Side-chain substitutions in a minibinder against a phosphoesterase

The target is a phosphoesterase from Syntrophales, or possibly one domain of it.

Target sequence: MNENKVKIGVLSDTHISGFDQNLKKNIDEHFSDVDLIFHAGDLVDLCVLDLFGDKDVRAVCGNMDNRRVKEELPEHLLMDIAGFKIGLIHGWGSPEGMERRLADRLGKLDCIVFGHTHYPVHKTINGIFFFNPGSAVDKRFARERSIGILELGREIRGRIITIK

Starting minibinder sequence: MYRELKKIAKKEVEKAKKKGASEEEFKKVFARVLKRISKYLKGDEELPEDVKYSLRLVFRKLIRKQ

A model of the two together, with the target as the first chain:
């Protein structure tokens, strides 16, 4: 029996304050069939959420977000989805030691989705799957723009999609 | 249920917009919507925190719609 239970579109560090047609096209292309969307922070304006249509959204704030975003979005979310315990958090500090800091902050989870560094990550450390989609807009710290897909079935699988 | 939640939110937002509601008044509208949703659940459990935040995002989007 094949059970693809939940598919999640993941993006982070969009850093926009208005409509972005290129980002909209990429979301429409790559997130059309997802069940929900995670935004791992640094939006920097709530208007970014308008790009997701009627998709169900989970979002957290990051350090560069404006005051309205920080008032409306939590700093982290702990979720139970498809039988997995998942954390969503922006992150802080340098890329070095990030995964350990996140685990220390959030505790034992199956998956921690984060942003902040603009570097895509998908790796398991001490039984926790760490997933960073990279930055959908900003190339300064990574060579390419990216978004991600998480699939929650028998196990958690993640992939990074480079976008133009 | 999600579709019904959106219907309730849309109706309440449109009513408040016609009355020229302030931002503080919209906070009260959201609280009222959550209370109605709780009655639909009939359960002994509160909405999960991530779901409450998701509904807040829906509510904010509806308020901004022209």
């Amino acid at each position: 029996m094949n059970e693809n239970k939940v598919k999640i579109g993941v993006l982070s560090d969009t850093h926009i304050s208005g409509f972005d047609q290129n980002l909209k096209k990429n979301i429409d292309e790559h997130f059309s069939d997802v069940d929900l969307i995670f935004h791992a922070g640094d939006l920097v304006d709530l208007c970014v959420l308008d790009l997701f249509g009627d998709k169900d959204v989970r979002a957290v704030c990051g350090n560069m977000d404006n005051r309205r975003v920080k008032e409306e979005l939590p700093e982290h979310l702990l979720m139970d989805i498809a039988g997995f315990k998942i954390g969503l958090i922006h992150g802080w500090g340098s890329p070095e030691g990030m995964e350990r800091r996140l685990a220390d902050r959030l505790g034992k989870l199956d998956c921690i989705v984060f942003g902040h560094t603009h570097y895509p990550v998908h790796k398991t450390i001490n039984g926790i799957f760490f997933f960073n989609p990279g930055s959908a807009v900003d190339k300064r710290f990574a060579r390419e723009r990216s978004i991600g897909i998480l699939e929650l079935g028998r196990e958690i699988r993640g992939r990074i999609i480079t976008i133009k | 249920m999600y579709r019904e939640l959106k219907k309730i939110a849309k109706k309440e937002v449109e009513k408040a917009k016609k009355k020229g509601a302030s931002e503080e008044e919209f906070k009260k509208v959201f609280a009222r919507v959550l209370k109605r949703i709780s009655k639909y659940l009939k359960g002994d459990e509160e909405l999960p925190e991530d779901v409450k935040y998701s509904l807040r995002l829906v509510f904010r989007k509806l308020i901004r719609k022209q």

All structures and outcomes described here are computed predictions, not experimental measurements.

The first trial puts glutamate in place of Asp50, methionine in place of Arg60 and leucine in place of Arg64, all in the binder's third helix. Asp50 forms a salt bridge with target Arg58 and packs against target Leu77 and Met79. The two arginines pair with target Glu72 and target Asp50, respectively. The variant is predicted to bind worse, and it has no reliable placement on the target. Disturbing several charge pairs at once may be responsible.

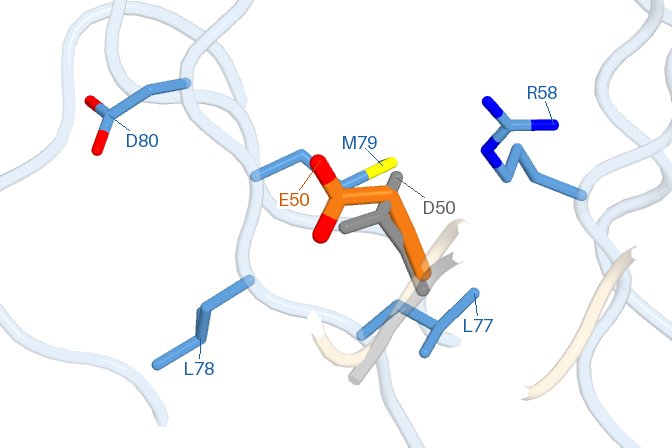
Glutamate in place of binder Asp50 near target Arg58, Leu77 and Met79, with the old side chain gray, the new one orange and target residues blue. Throughout, dashed lines are the polar contacts of just the one model drawn; the discussion ignores those that don't recur across predictions.

The second trial introduces alanine in place of Tyr2 and isoleucine in place of Leu57. Tyr2, in the first helix, only grazes target Asp54 and Asp56, while Leu57, in the third, rests on target Leu49, Val57 and Leu73. The pair is predicted to be neutral. Ala2 makes no lasting contact, Ile57 keeps the same hydrophobic partners, and binder Lys61 gains contact with target Leu49. The effects may be small or may cancel.

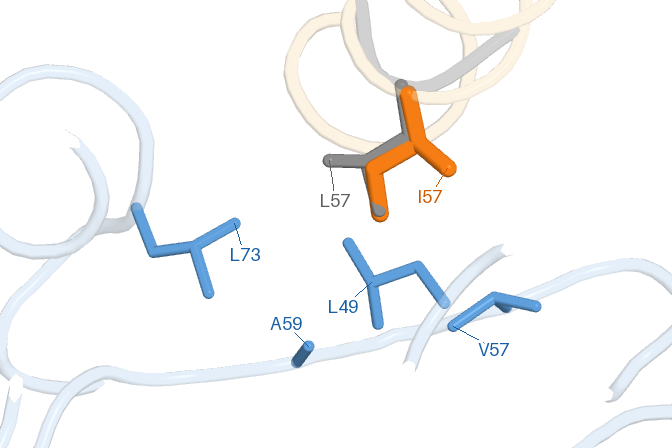
Isoleucine in place of binder Leu57, with target Leu49, Val57 and Leu73.

Next come tryptophan in place of Glu23, glutamate in place of Asp50 and isoleucine in place of Ser54. Glu23, in the binder's second helix, pairs with target Arg68, and Asp50 with target Arg58. Ser54, in the third helix, hydrogen-bonds to target Asp56, Arg58 and the backbone of Val57. Predicted affinity falls, and the docking becomes uncertain. Isoleucine cannot make the serine's side-chain hydrogen bonds, though any of the substitutions could be at fault.

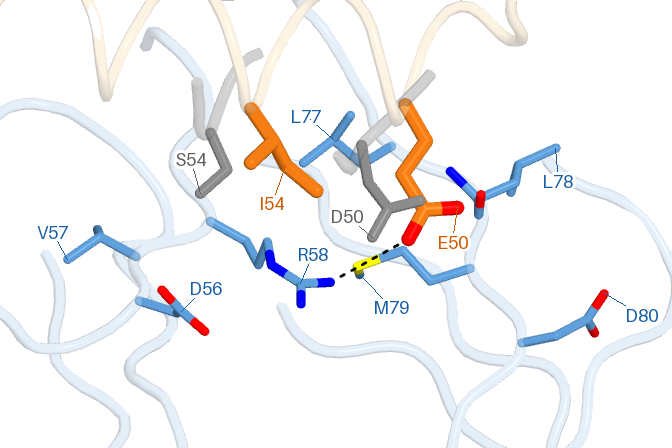
Glutamate and isoleucine in place of binder Asp50 and Ser54, with target Asp56, Val57, Arg58 and Leu77.

The fourth trial puts glutamine in place of Tyr2, which brushes target Asp54 and Asp56. Predicted binding is essentially unchanged. Gln2 lies against target Asp56, apparently an even exchange for the tyrosine's light contact.

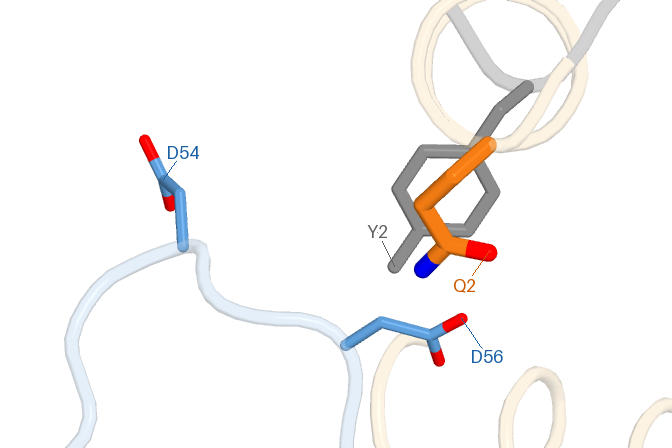
Glutamine in place of binder Tyr2, with target Asp54 and Asp56.

The fifth trial tests isoleucine alone in place of Leu57, on the patch formed by target Leu49, Val57 and Leu73. This is predicted to stabilize the complex, and it becomes the best design so far. Ile57 touches the same residues, but binder Arg56 now pairs with target Glu72, while binder Arg60 leaves that glutamate and the like-charged target Arg68 to hydrogen-bond with the backbone of target Leu46. Isoleucine's different branching may seat the helix more favorably, a benefit that Ala2 perhaps masked earlier.

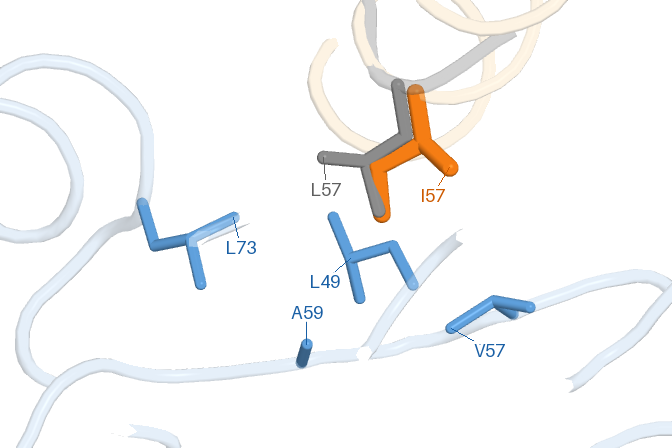
Isoleucine in place of binder Leu57, beside target Leu49, Val57, Ala59 and Leu73.

With Ile57 retained, the sixth trial puts serine in place of Glu23, the partner of target Arg68. Predicted affinity holds about level. Ser23 has no persistent contact, which suggests that this salt bridge contributes little.

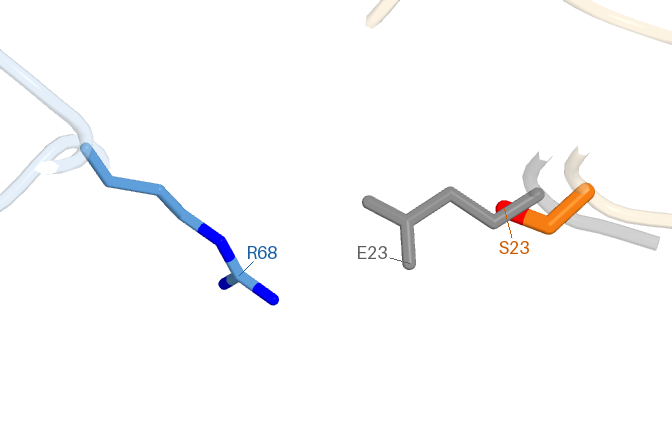
Serine in place of binder Glu23, with target Arg68.

The seventh trial introduces lysine in place of Arg56 and arginine in place of Lys61, both in the third helix. Arg56 packs and pairs with target Glu72, and Lys61 hydrogen-bonds to the backbone of target Gly53. Predicted binding is stronger, and both substitutions are carried forward. Lys56 preserves the salt bridge, while Arg61 bonds to the backbones of target Gly53 and Lys55 and lies against target Asp54. Its broad guanidinium group probably suits the carbonyls of this loop, although the trial does not separate the two changes.

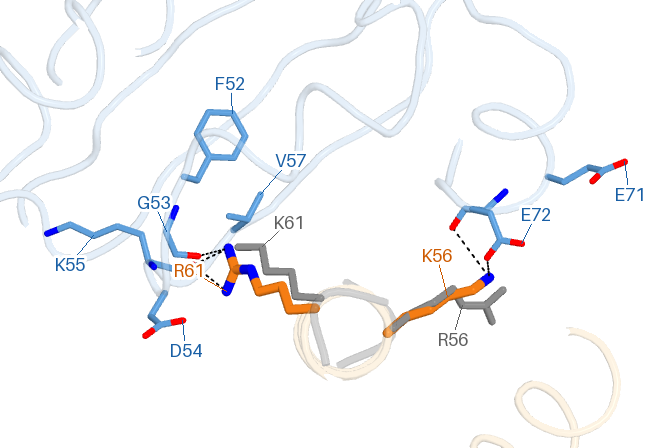
Arginine in place of binder Lys61 and lysine in place of Arg56, with target Gly53, Asp54, Lys55 and Glu72.

The eighth trial combines glutamate in place of Asp50, phenylalanine in place of Lys56 and serine in place of Lys65. Asp50 engages target Arg58, Leu77 and Met79, Lys56 pairs with target Glu72, and Lys65, in the binder's tail, has no regular partner. The variant is predicted to bind much worse, with no dependable binding geometry. Glu50 recurs in such results, hinting that its extra methylene misplaces the charge, but it is never tested alone.

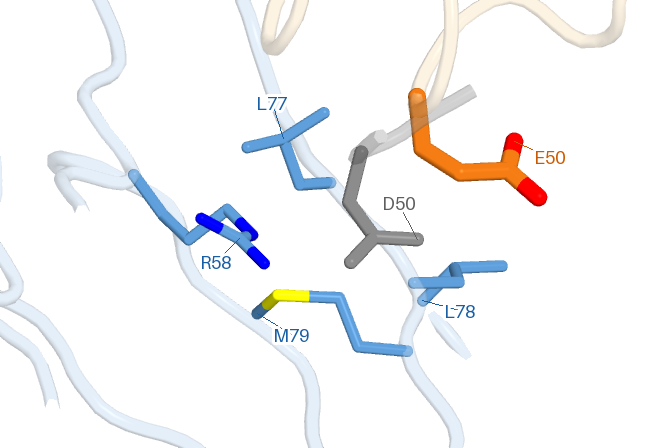
Glutamate in place of binder Asp50, with target Arg58, Leu77 and Met79.

In the ninth trial, glutamine goes in place of Ser54, leucine in place of Ile57 and serine in place of Arg60. Ser54 hydrogen-bonds to target Asp56 and Arg58, Ile57 rests on target Leu49 and Val57, and Arg60 contacts target Leu46 and pairs with target Asp50. Predicted affinity falls sharply, and no clear docked arrangement emerges. Leu57 is tolerated in the starting design, so the longer Gln54 or the shortened residue 60 is the likelier cause.

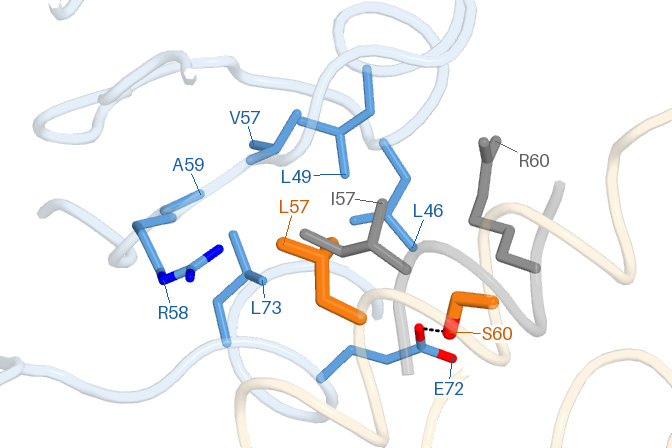
Leucine and serine in place of binder Ile57 and Arg60, with target Leu46, Leu49 and Val57.

The tenth trial puts isoleucine in place of Glu49, which skims target Leu77, and leucine in place of Ser54, the partner of target Asp56 and Arg58. Together they are predicted to be strongly deleterious, leaving the binder's position unresolved. Every larger residue tried at position 54 accompanies such a result, so the site may need a small polar side chain.

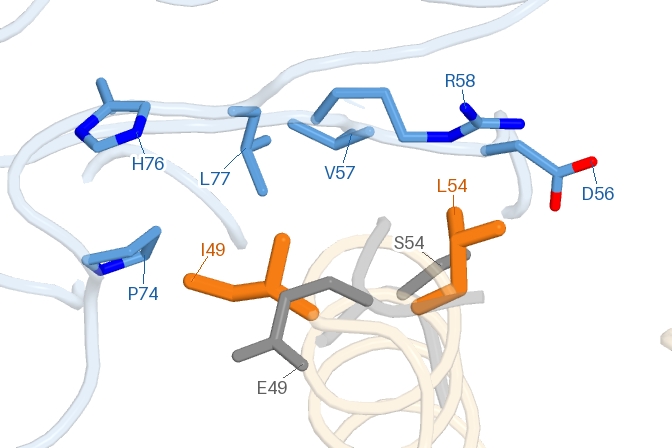
Leucine in place of binder Ser54 and isoleucine in place of Glu49, with target Asp56, Arg58 and Leu77.

The eleventh trial introduces valine in place of Tyr53 and proline in place of Arg64, both in the third helix. Tyr53 packs against target Leu73 and Pro74, and Arg64 pairs with target Asp50. Predicted affinity rises greatly, making this the best design so far. Val53 sits on target Pro74 and Leu77, and binder Tyr2 now hydrogen-bonds to the backbones of target Asp54 and Lys55. Pro64 makes no lasting contact, and the links from binder Ser54 to target Arg58 and from binder Lys56 to the charge of target Glu72 disappear. The compact valine may let the binder settle better, though its effect is not isolated.

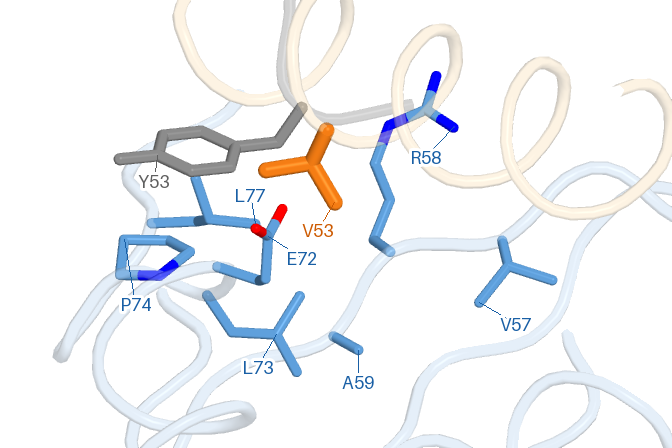
Valine in place of binder Tyr53, with target Leu73, Pro74 and Leu77.

The twelfth trial puts asparagine in place of Asp50, alanine in place of Val51 and lysine in place of Arg60. Asp50 pairs with target Arg58, which Val51 only grazes, and Arg60 lies along target Leu46 and Leu49 while pairing with target Asp50. The set is predicted to destabilize the complex severely, and the model cannot place the binder with confidence. Asparagine keeps aspartate's size but lacks its charge, so the missing salt bridge is one plausible cause.

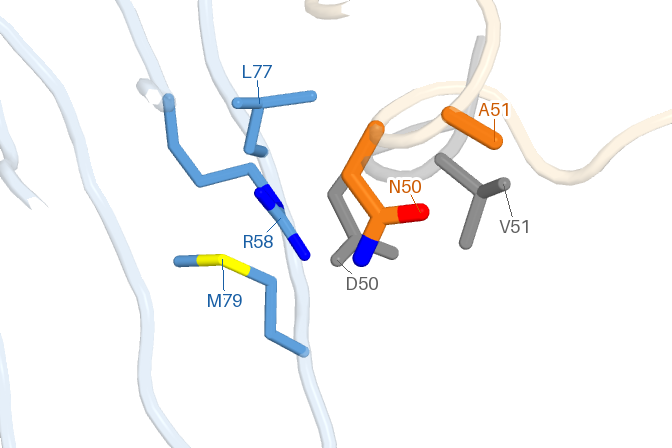
Asparagine and alanine in place of binder Asp50 and Val51, with target Arg58, Leu77 and Met79.

The thirteenth trial tests phenylalanine in place of Lys6 and alanine in place of Val51. Lys6, in the first helix, forms a salt bridge with target Asp54, and Val51 lightly touches target Arg58. Predicted binding is far weaker. Neither new residue holds a contact, and binder Tyr2 loses its bonds to target Asp54 and Lys55, although binder Glu23 pairs with target Arg68. Lys6 may help hold the first helix against this acidic loop.

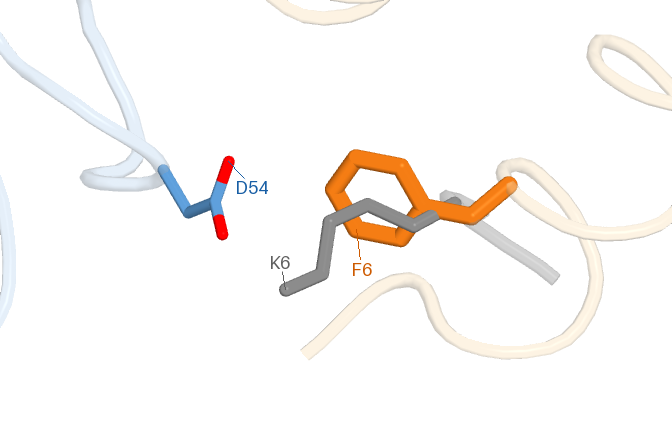
Phenylalanine in place of binder Lys6, with target Asp54.

The fourteenth trial puts glutamate in place of both Ala31, which has no regular target contact from the second helix, and Lys65, which now brushes target Asp50. The change is predicted to be neutral. Glu31 stays clear of the target, while Glu65 pairs with target Arg68. As before, a salt bridge to this arginine seems to count for little.

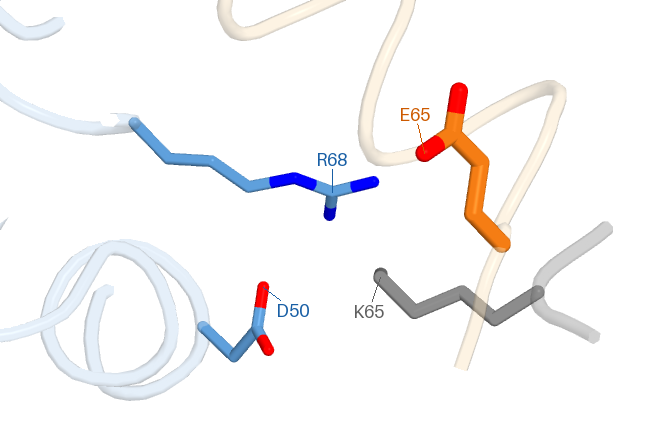
Glutamate in place of binder Lys65, with target Asp50 and Arg68.

In the fifteenth trial, phenylalanine goes in place of Lys56 and asparagine in place of Arg61. Lys56 hydrogen-bonds to the backbone of target Glu72, and Arg61 to those of target Gly53 and Lys55. This variant is predicted to bind much worse. Phe56 packs against target Leu46, Glu72 and Leu73, but Asn61 only skims the surface, and binder Arg60 slips off target Leu49. The added packing apparently cannot replace the lost hydrogen bonds.

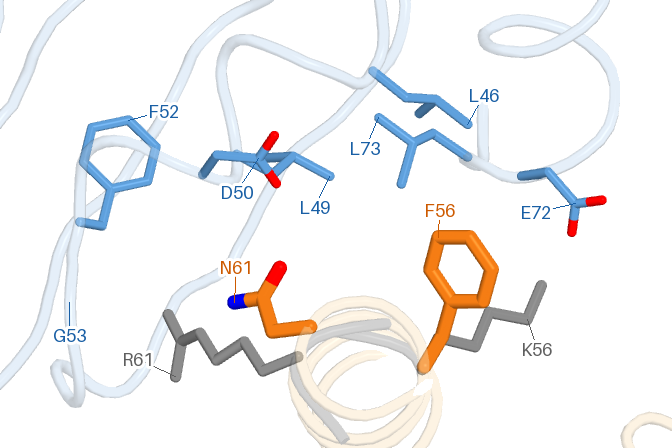
Asparagine in place of binder Arg61 and phenylalanine in place of Lys56, with target Leu46, Gly53, Glu72 and Leu73.

The sixteenth trial introduces tryptophan in place of Tyr2 and lysine in place of Arg61. Both original residues hydrogen-bond to the backbone of the target loop spanning Gly53 to Lys55. Predicted affinity falls steeply. Trp2 merely lies against target Asp56, and Lys61 bonds to the backbones of target Leu49 and Gly53, no longer reaching Lys55. Binder Lys6 also loses its salt bridge with target Asp54. Aromatic character and positive charge alone seem insufficient to hold this loop.

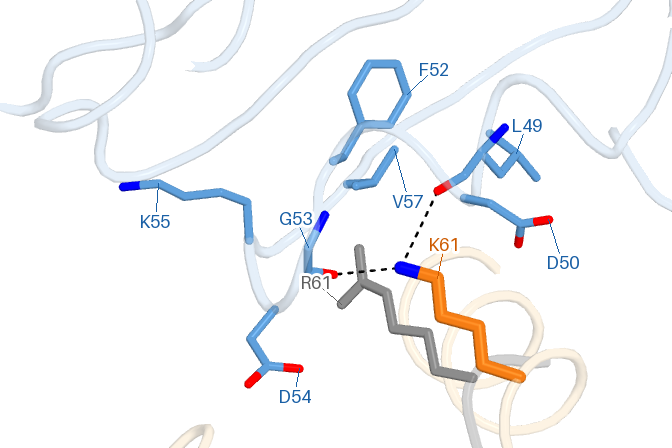
Lysine in place of binder Arg61, with target Leu49, Gly53, Asp54 and Lys55.

The seventeenth trial combines glutamate in place of Lys11 and alanine in place of Lys19, in the first helix, with arginine in place of Pro64. None of the old residues has a persistent target contact. The combination is predicted to be beneficial and becomes the best design so far. Glu11 and Ala19 remain off the interface, while Arg64 restores the salt bridge with target Asp50. That pairing, perhaps aided by a more regular helix without proline, is the likeliest explanation. It also suggests that Val53 drove the earlier gain.

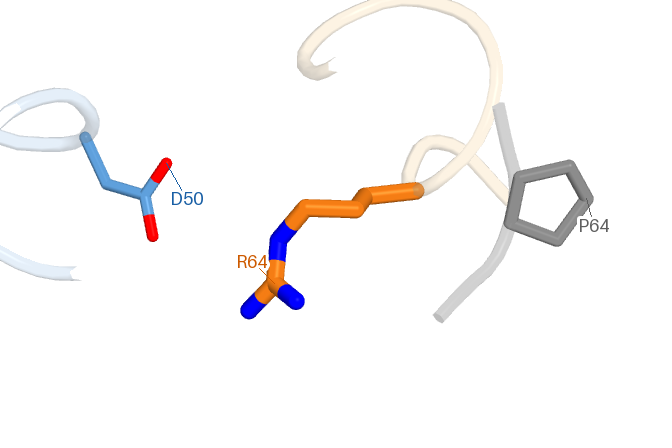
Arginine in place of binder Pro64, with target Asp50.

The eighteenth trial puts glycine in place of Arg61, which bonds to the backbones of target Gly53 and Lys55 and now pairs with target Asp54. Predicted binding is weaker. Gly61 makes no lasting contact, and packing by binder Lys6, Val53 and Arg60 is reduced. This single substitution supports a direct role for the arginine, although glycine may also loosen the helix.

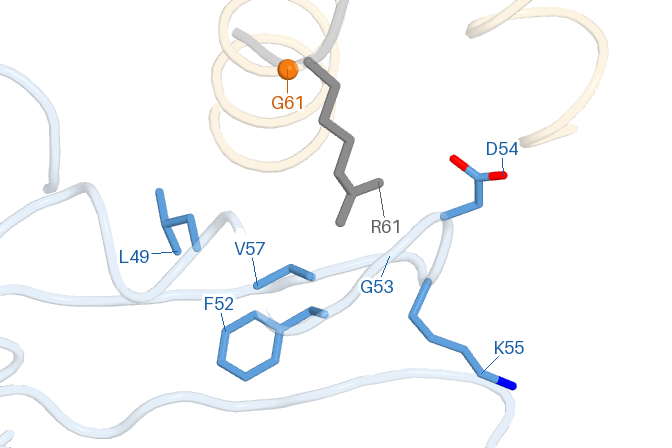
Glycine in place of binder Arg61, with target Gly53, Asp54 and Lys55.

The best design overall comes from the seventeenth trial. It differs from the start at Glu11, Ala19, Val53, Lys56, Ile57 and Arg61, has a confidently modelled interface, and is predicted to bind much better.

Final sequence: MYRELKKIAKEEVEKAKKAGASEEEFKKVFARVLKRISKYLKGDEELPEDVKVSLKIVFRRLIRKQ

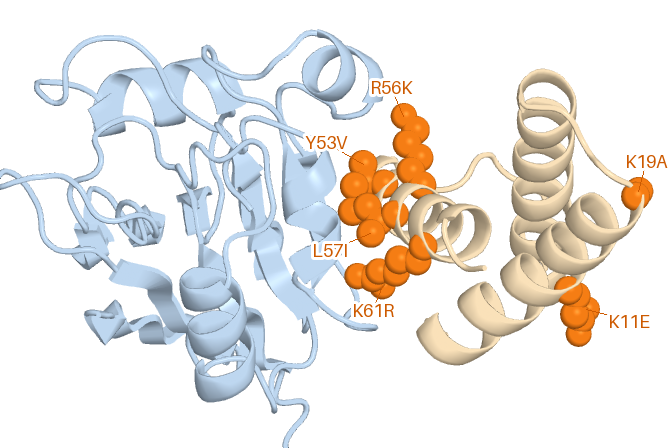
The final complex, with the target pale blue, the binder pale orange and side chains that differ from the start as orange spheres.

The predictions favor an interface carried by the binder's third helix, with compact, branched hydrophobic residues at its center: Val53 against target Arg58, Pro74 and Leu77, and Ile57 against target Leu49 and Val57. Beside them, they favor a short acidic side chain at binder position 50 for target Arg58 and a small hydroxyl at position 54 for target Asp56. The target's acidic rim is best met by positive residues, with binder Arg60 and Arg64 pairing with target Asp50 and binder Lys56 bonding to the backbone of target Glu72. The target loop from Gly53 to Asp56 is held by binder Arg61, Tyr2 and Lys6.

The predictions argue against lengthening or neutralizing binder Asp50, enlarging Ser54, replacing Arg60 or Arg61, and trading the loop's polar partners for hydrophobic bulk. Apart from Arg61, these cautions rest on combined substitutions. Salt bridges to target Arg68 offer little predicted benefit.